The target is a VapC family toxin of a type II toxin-antitoxin system, from an Acidobacteriota bacterium.

Target sequence: MSKPTSVLDSSAILAVLNAENGATNVEPLLSRSIVSSVNVAEVLTKLVERNISLKNALENFLKLGLKIVEFDVNQAAKVAELRPVTKHLGLSLGDRSCLSLAISENITAVTADKIWSSLNLCKVKVIR

Starting nanobody, numbered sequentially along the chain: QVQLQESGGGLVQPGGSLRLSCAASGRTPRAYSMSWFRQAPGKEREFVAVANIFAGFIFYADSVQGRFTVSRDDAKNTVYLQMNSLKPEDTAVYYCAIKIPQQGGNLREYWGQGTQVTVSA

Modelled complex:
């Protein structure tokens, strides 16, 4: 069984789906990437906000082939633990969900947000 | 310099159909995305449909879902919009846009001049 190499933040996934700068840097990672279900909710919400039907948004999301990691109470506790060390950067619940998963799996967090590069919590790849 | 040429617009009755096409000229690498937007008089330009290069990723605005179909022919760098069951509210200038990969992961966007679609009795 292949071990994942990356956890994708919502911004990295949206770059692929919306054809944003950095999309071509995410594409080669997709087959070995995981995503928190919290970030899935965030991605689908953004697409619906842009007047894309939920059915269409979900169909396209699932074609990415990402392994979705369900968010549970143990992950919630780890997300809360990240608040003190990340609050100066204003990271959202979704950001901390991605980071906590990357830390737990000891793999790279992939994001479009350059401020993550100042963190010393895990390896970070900024796509643009 | 990439130039885009839309065609296929015109006048059509409600319930009718039109097929728009948009071809890129010049030396053009395979586009990452090919999309359609529209703008009615006095309104902001709105998204209609996109066909992304990544494995059949196709999105439609909710207002056209089920009536419009986007497709692309990468060999010709051409995008199509099949518009069925047309309504007066579909009246607009339709623009195509493509995004071409650049070095460093950037995408460069190009726009066509637009083609008029008018739906009236």
């Amino acid at each position: 069984m292949s071990k994942p190499t990356s956890v994708l933040d919502s911004s990295a996934i949206l770059a692929v789906l919306n054809a944003e700068n950095g999309a071509t840097n995410v594409e080669p990672l997709l087959s070995r990437s995981i995503v928190s279900s919290v970030n899935v909710a965030e991605v689908l919400t953004k697409l619906v906000e842009r007047n894309i039907s939920l059915k269409n948004a979900l169909e396209n999301f699932l074609k990415l082939g990402l392994k979705i990691v369900e968010f549970d109470v143990n992950q919630a506790a780890k997300v809360a633990e990240l608040r003190p060390v990340t609050k100066h950067l204003g990271l959202s619940l979704g950001d901390r969900s991605c980071l906590s998963l990357a830390i737990s799996e000891n793999i790279t967090a992939v994001t479009a947000d350059k401020i993550w590069s100042s963190l010393n919590l895990c390896k970070v790849k900024v796509i643009r | 310099q990439v130039q885009l040429q839309e065609s296929g617009g015109g006048l059509v009755q409600p319930g009718g159909s039109l097929r728009l096409s948009c071809a890129a000229s010049g030396r053009t690498p395979r586009a990452y995305s090919m999309s359609w937007f529209r703008q009615a008089p006095g309104k902001e330009r709105e998204f209609v449909a996109v066909a992304n290069i990544f494995a059949g990723f196709i999105f439609y605005a909710d207002s056209v879902q089920g009536r419009f179909t986007v497709s692309r022919d990468d060999a010709k760098n051409t995008v199509y919009l099949q518009m069925n069951s047309l309504k007066p509210e579909d009246t607009a200038v339709y623009y195509c846009a493509i995004k071409i990969p650049q070095q460093g992961g950037n995408l460069r966007e190009y726009w066509g001049q637009g083609t008029q679609v008018t739906v009236s009795a």

All structures and binding effects described here were predicted by computation, not measured.

The first mutant was I58V+F59R+G105W. In the binder's CDR2, I58 made backbone hydrogen bonds to target N56 and N60, and F59 lay against target L17, I52 and N60. In CDR3, G105 bonded backbone to backbone with target G22. Under these changes, predicted affinity fell sharply. No reliable pose emerged. A charge on a largely hydrophobic patch or bulk in place of glycine could each have been responsible.

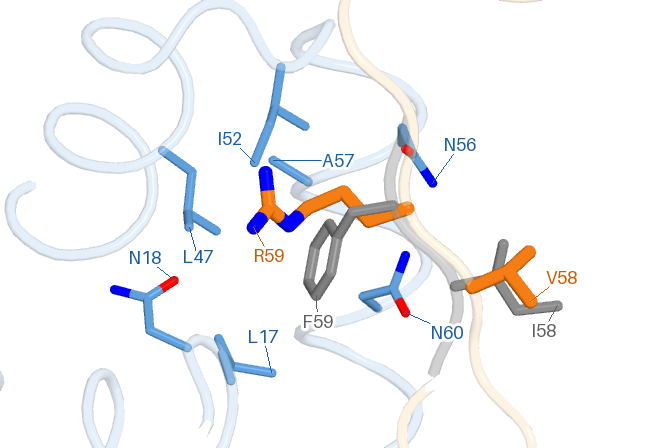
F59R and I58V laid onto the earlier pose near target L17, I52 and N60, with old side chains gray, new ones orange and target residues blue. Each close-up shows one of several predicted models, with close polar atoms joined by dashes; the text goes by what most predictions agree on, which may be fewer bonds.

Y32D+S33L+G56L involved CDR1, where Y32 contacted target A19, A23 and T24 and hydrogen-bonded to E27 and the V16 backbone. Binder S33 grazed target A19, and binder G56 bonded through its backbone to target K63. Once these changes were made, the binder was expected to grip far more loosely. It could not be placed with confidence, though aspartate facing the acidic E27 was a plausible liability.

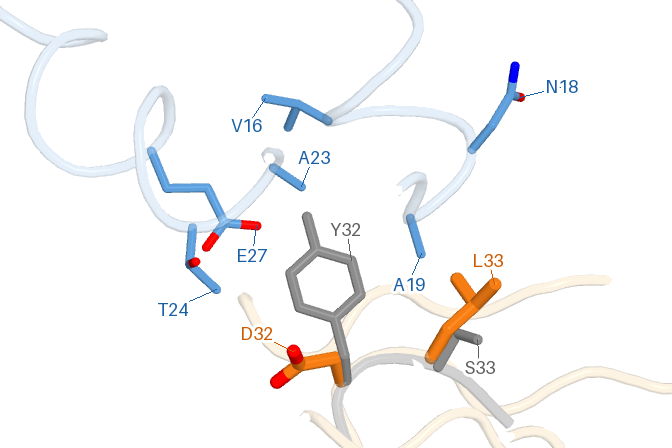
Y32D and S33L near target V16, A19 and E27.

Y32R+N106K replaced the same tyrosine, along with a CDR3 asparagine resting against target N21. Upon these changes, the complex was predicted to form more readily, and the mutant became the template. R32 formed a salt bridge with target E27, while K106 only brushed N21. Binder F47 reached target I52, though binder G105 lost its bond to G22. The charge pairing seemed the likeliest benefit, but neither change was tested alone.

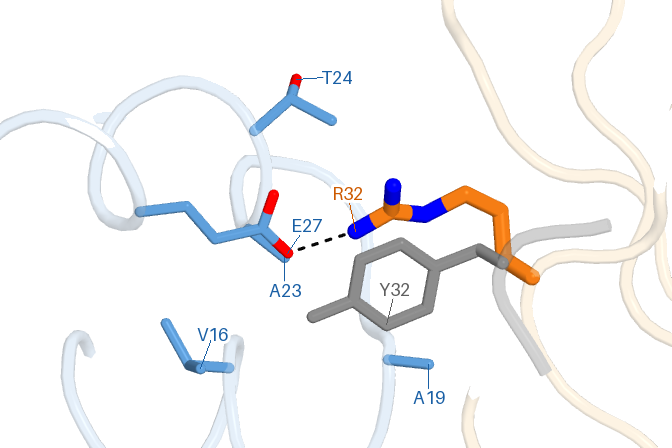
Y32R near target V16, A19 and E27.

N52D+F59D+L107Y altered binder N52, which hydrogen-bonded to the target's L17 backbone, and F59 beside that leucine. Binder L107 touched target E20 and bonded through its backbone to N21. Under this set, computed affinity dropped steeply, with no dependable pose. Aspartate cannot donate asparagine's hydrogen bond, and two acids near L17 would probably have been costly to bury.

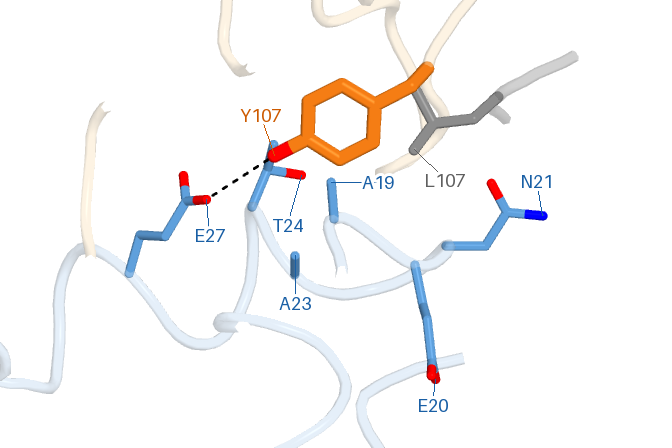
L107Y near target A19, E20 and N21.

F54W+F57W+F59L exchanged the phenylalanines of CDR2. F54 met target V16, E27 and L30, F57 covered target V16, L17, N60, K63 and L64, and F59 adjoined L17. Once they were exchanged, the predicted grip was much looser than the template's. The pose was uncertain. All the replacements were hydrophobic, suggesting that size and shape mattered too.

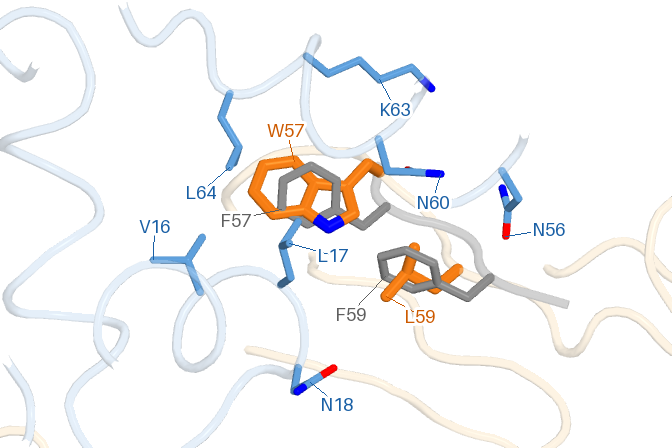
F57W and F59L near target L17, N60 and L64.

N52M+A55D+F59N changed the binder's N52 and F59, both in contact with target L17, and A55, which skimmed target K63. Upon these changes, the modelled complex formed far less readily and had no trustworthy pose. Losing a hydrogen-bond donor and an aromatic ring may have outweighed any attraction between aspartate and K63.

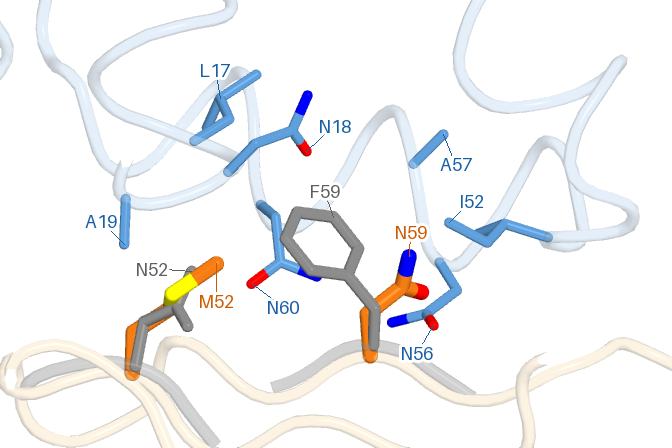
F59N and N52M laid onto the earlier pose near target L17, I52 and N60.

A55K+P101A+L107F changed that same alanine, a CDR3 proline with no lasting target contact, and the leucine beside target E20. Under these changes, predicted affinity rose, and this mutant became the template, retaining R32 and K106. F107 spread over target A19, E20 and A23 and kept the backbone bond to N21. K55 grazed target L30 and K63, and A101 stayed clear. Binder R32 and G105 gained bonds to the backbones of target V16 and G22, respectively. The ring's wider coverage probably helped, although it was not isolated.

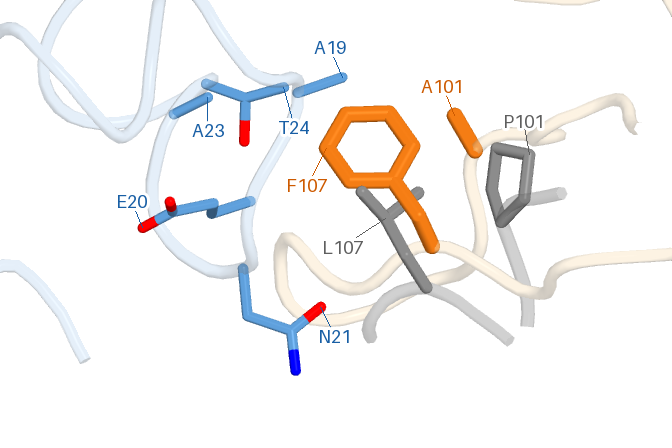
L107F and P101A, with target A19, E20 and A23.

F54T+F57K+F107Y replaced the binder rings lying against target L30, L64 and A23, respectively. Once this was done, the binder was predicted to hold far more loosely, and no convincing pose was found. Every change added polarity against partly nonpolar surface, a possible reason.

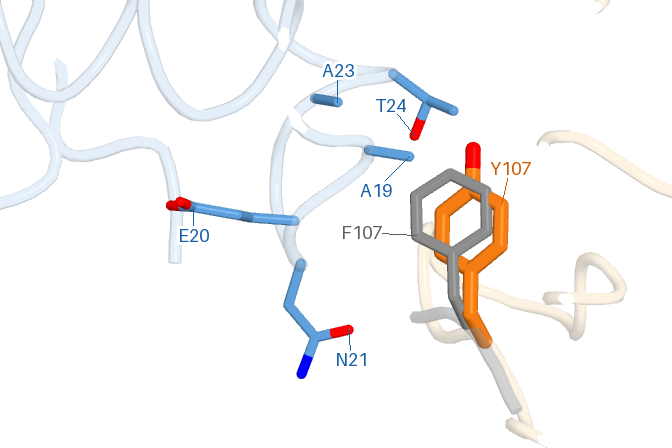
F107Y laid onto the earlier pose near target A19, E20 and A23.

F54V+F57L put smaller aliphatic residues in place of the two rings flanking target V16. Upon these changes, the complex was expected to form about as readily, and the template stayed. V54 touched only target E27, while L57 still reached L17, N60, K63 and L64. New contacts, including one from binder N52 to the V16 backbone, may have offset the losses.

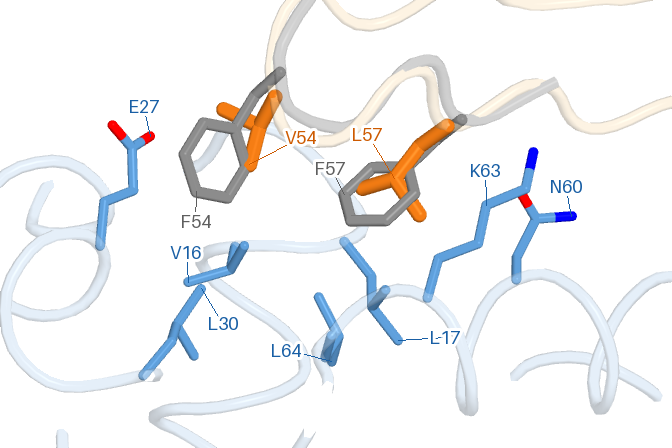
F57L and F54V near target V16, L17, E27 and L64.

S33A+F57L+I58L combined the same F57 change with changes at binder S33, now without steady contact, and I58, whose backbone bonded to target N56 and N60. Under this combination, computed affinity held roughly steady, leaving the template in place. A33 grazed target A19, L57 retained L17, N60 and K63, and L58 kept the backbone bonds. Leucine again appeared an adequate substitute at binder position 57.

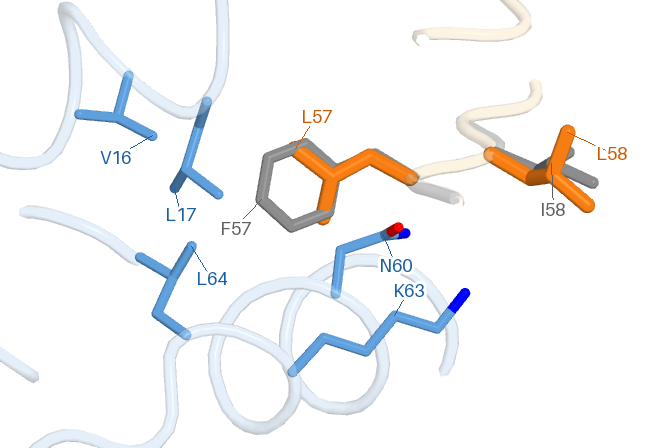
F57L and I58L near target L17, N60 and K63.

N52K+F59I+K106N altered binder N52, bonded to target L17, and binder K106, against target N21. F59 in this template touched target L17, L47, I52 and N60. Once these changes were made, the expected grip was far looser. K52 bonded to the target's V16 and L17 backbones and N106 still met N21, but I59 lost L17 and L47, and binder G56 lost its bond to K63. Poorer filling of the hydrophobic patch was a likely contributor.

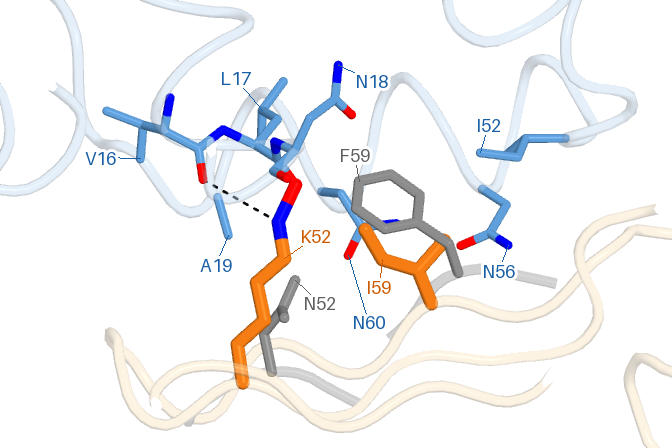
F59I and N52K near target V16, L17 and I52.

R32Y+F54D+F59Y replaced the binder's salt-bridge partner for target E27, the ring beside E27 and L30, and the ring over target L17 and I52. Upon these changes, the predicted complex formed much less readily. Y32 offered E27 a neutral hydrogen bond, and D54 put a like charge next to it. Y59 kept most of the old contacts and bonded to the L17 backbone, so the electrostatics around E27 seemed the more probable cause.

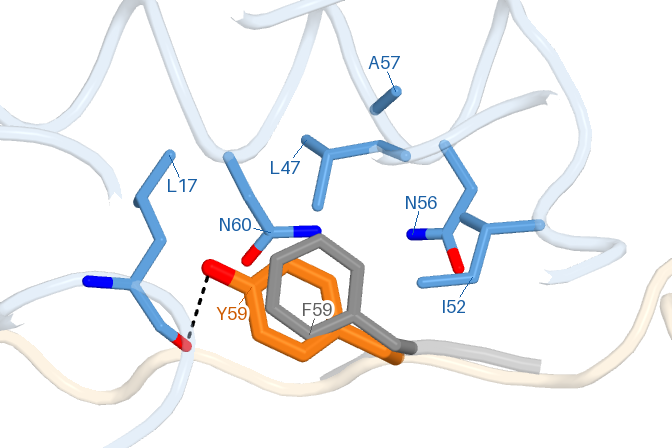
F59Y near target L17, L47, I52 and N60.

I53W+I58L changed binder I53, which had no consistent target contact, and I58, held through its backbone to target N56 and N60. Under this pair, predicted affinity hardly moved, and the template was kept. W53 did not engage the target and L58 preserved the bonds, suggesting that neither side chain contributed much.

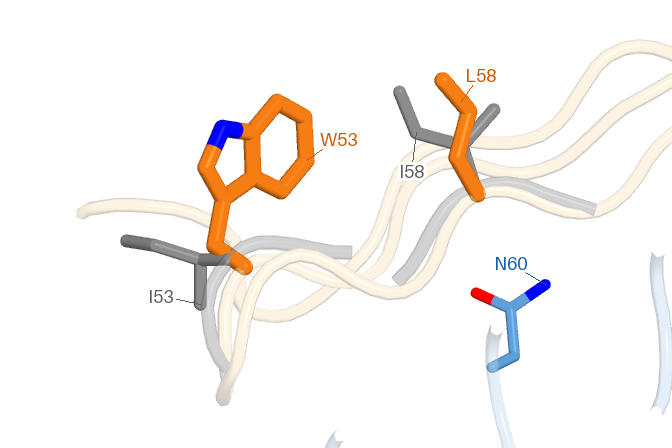
I58L and I53W, with target N60.

F54I+G105A+F107Y changed the binder's ring beside target V16, E27 and L30, the glycine bonded to target G22, and the ring over A19, E20 and A23. Once these were introduced, the modelled grip was much looser. I54 touched only E27, as the tolerated valine had, while A105 and Y107 kept the earlier contacts. The contacts did not explain so large a loss.

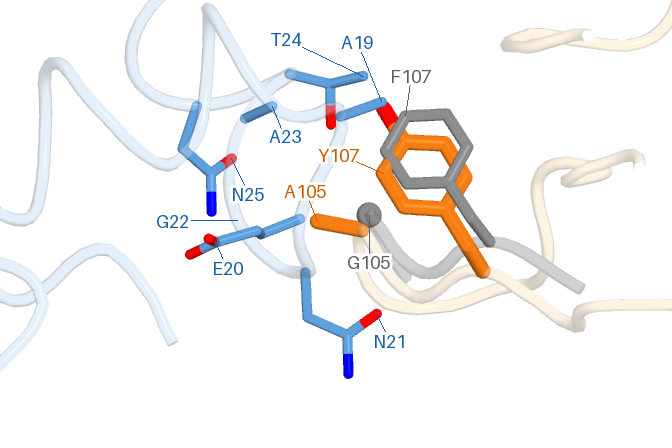
F107Y and G105A near target A19, E20, G22 and A23.

G56V+F57L+F59Q changed the binder glycine bonded to target K63 and both rings covering target L17. Upon these changes, the complex was predicted to form less readily. V56 kept the backbone bond, but L57 met only target N60 and K63, and Q59 only target I52. Since F57L had been tolerated before, uncovering L17 from both sides was a likely cause, though strain from replacing glycine remained possible.

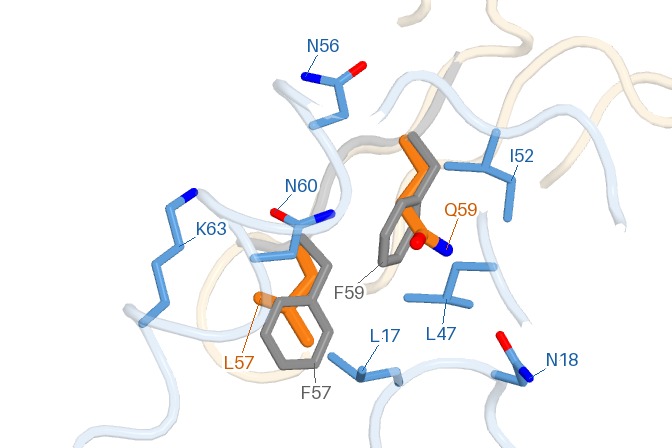
F59Q and F57L near target L17, I52, N60 and K63.

The best design carried Y32R+A55K+P101A+N106K+L107F. It was predicted to bind far better than the starting nanobody, with a confidently modelled interface.

Final sequence: QVQLQESGGGLVQPGGSLRLSCAASGRTPRARSMSWFRQAPGKEREFVAVANIFKGFIFYADSVQGRFTVSRDDAKNTVYLQMNSLKPEDTAVYYCAIKIAQQGGKFREYWGQGTQVTVSA

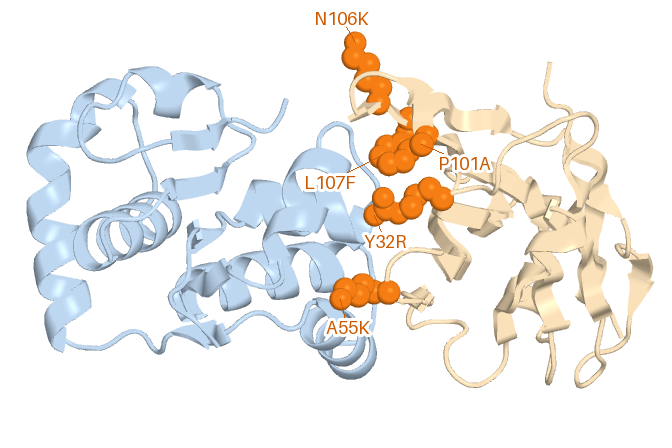
The final complex, with the target pale blue, the binder pale orange and side chains differing from the start as orange spheres.

The predictions favored a positive charge at binder position 32, facing target E27, and hydrophobic cover from CDR2 over target V16, L17, L30, I52 and L64. Phenylalanine was the safest choice at binder 59, since every mutant replacing it fared worse, although always alongside other changes. Binder 57 accepted leucine, and 54 accepted valine in one pairing. At binder 107, phenylalanine over target A19, E20 and A23 was favored, whereas tyrosine appeared only in much weaker mutants.

The models also favored keeping binder N52 as a donor to the L17 backbone, and the backbone bonds from binder G56, I58, G105 and F107. Binder positions 53 and 58 tolerated other hydrophobic side chains. The predictions argued against acids near target E27, polar or charged residues over the L17 patch and, less certainly, replacing either interface glycine.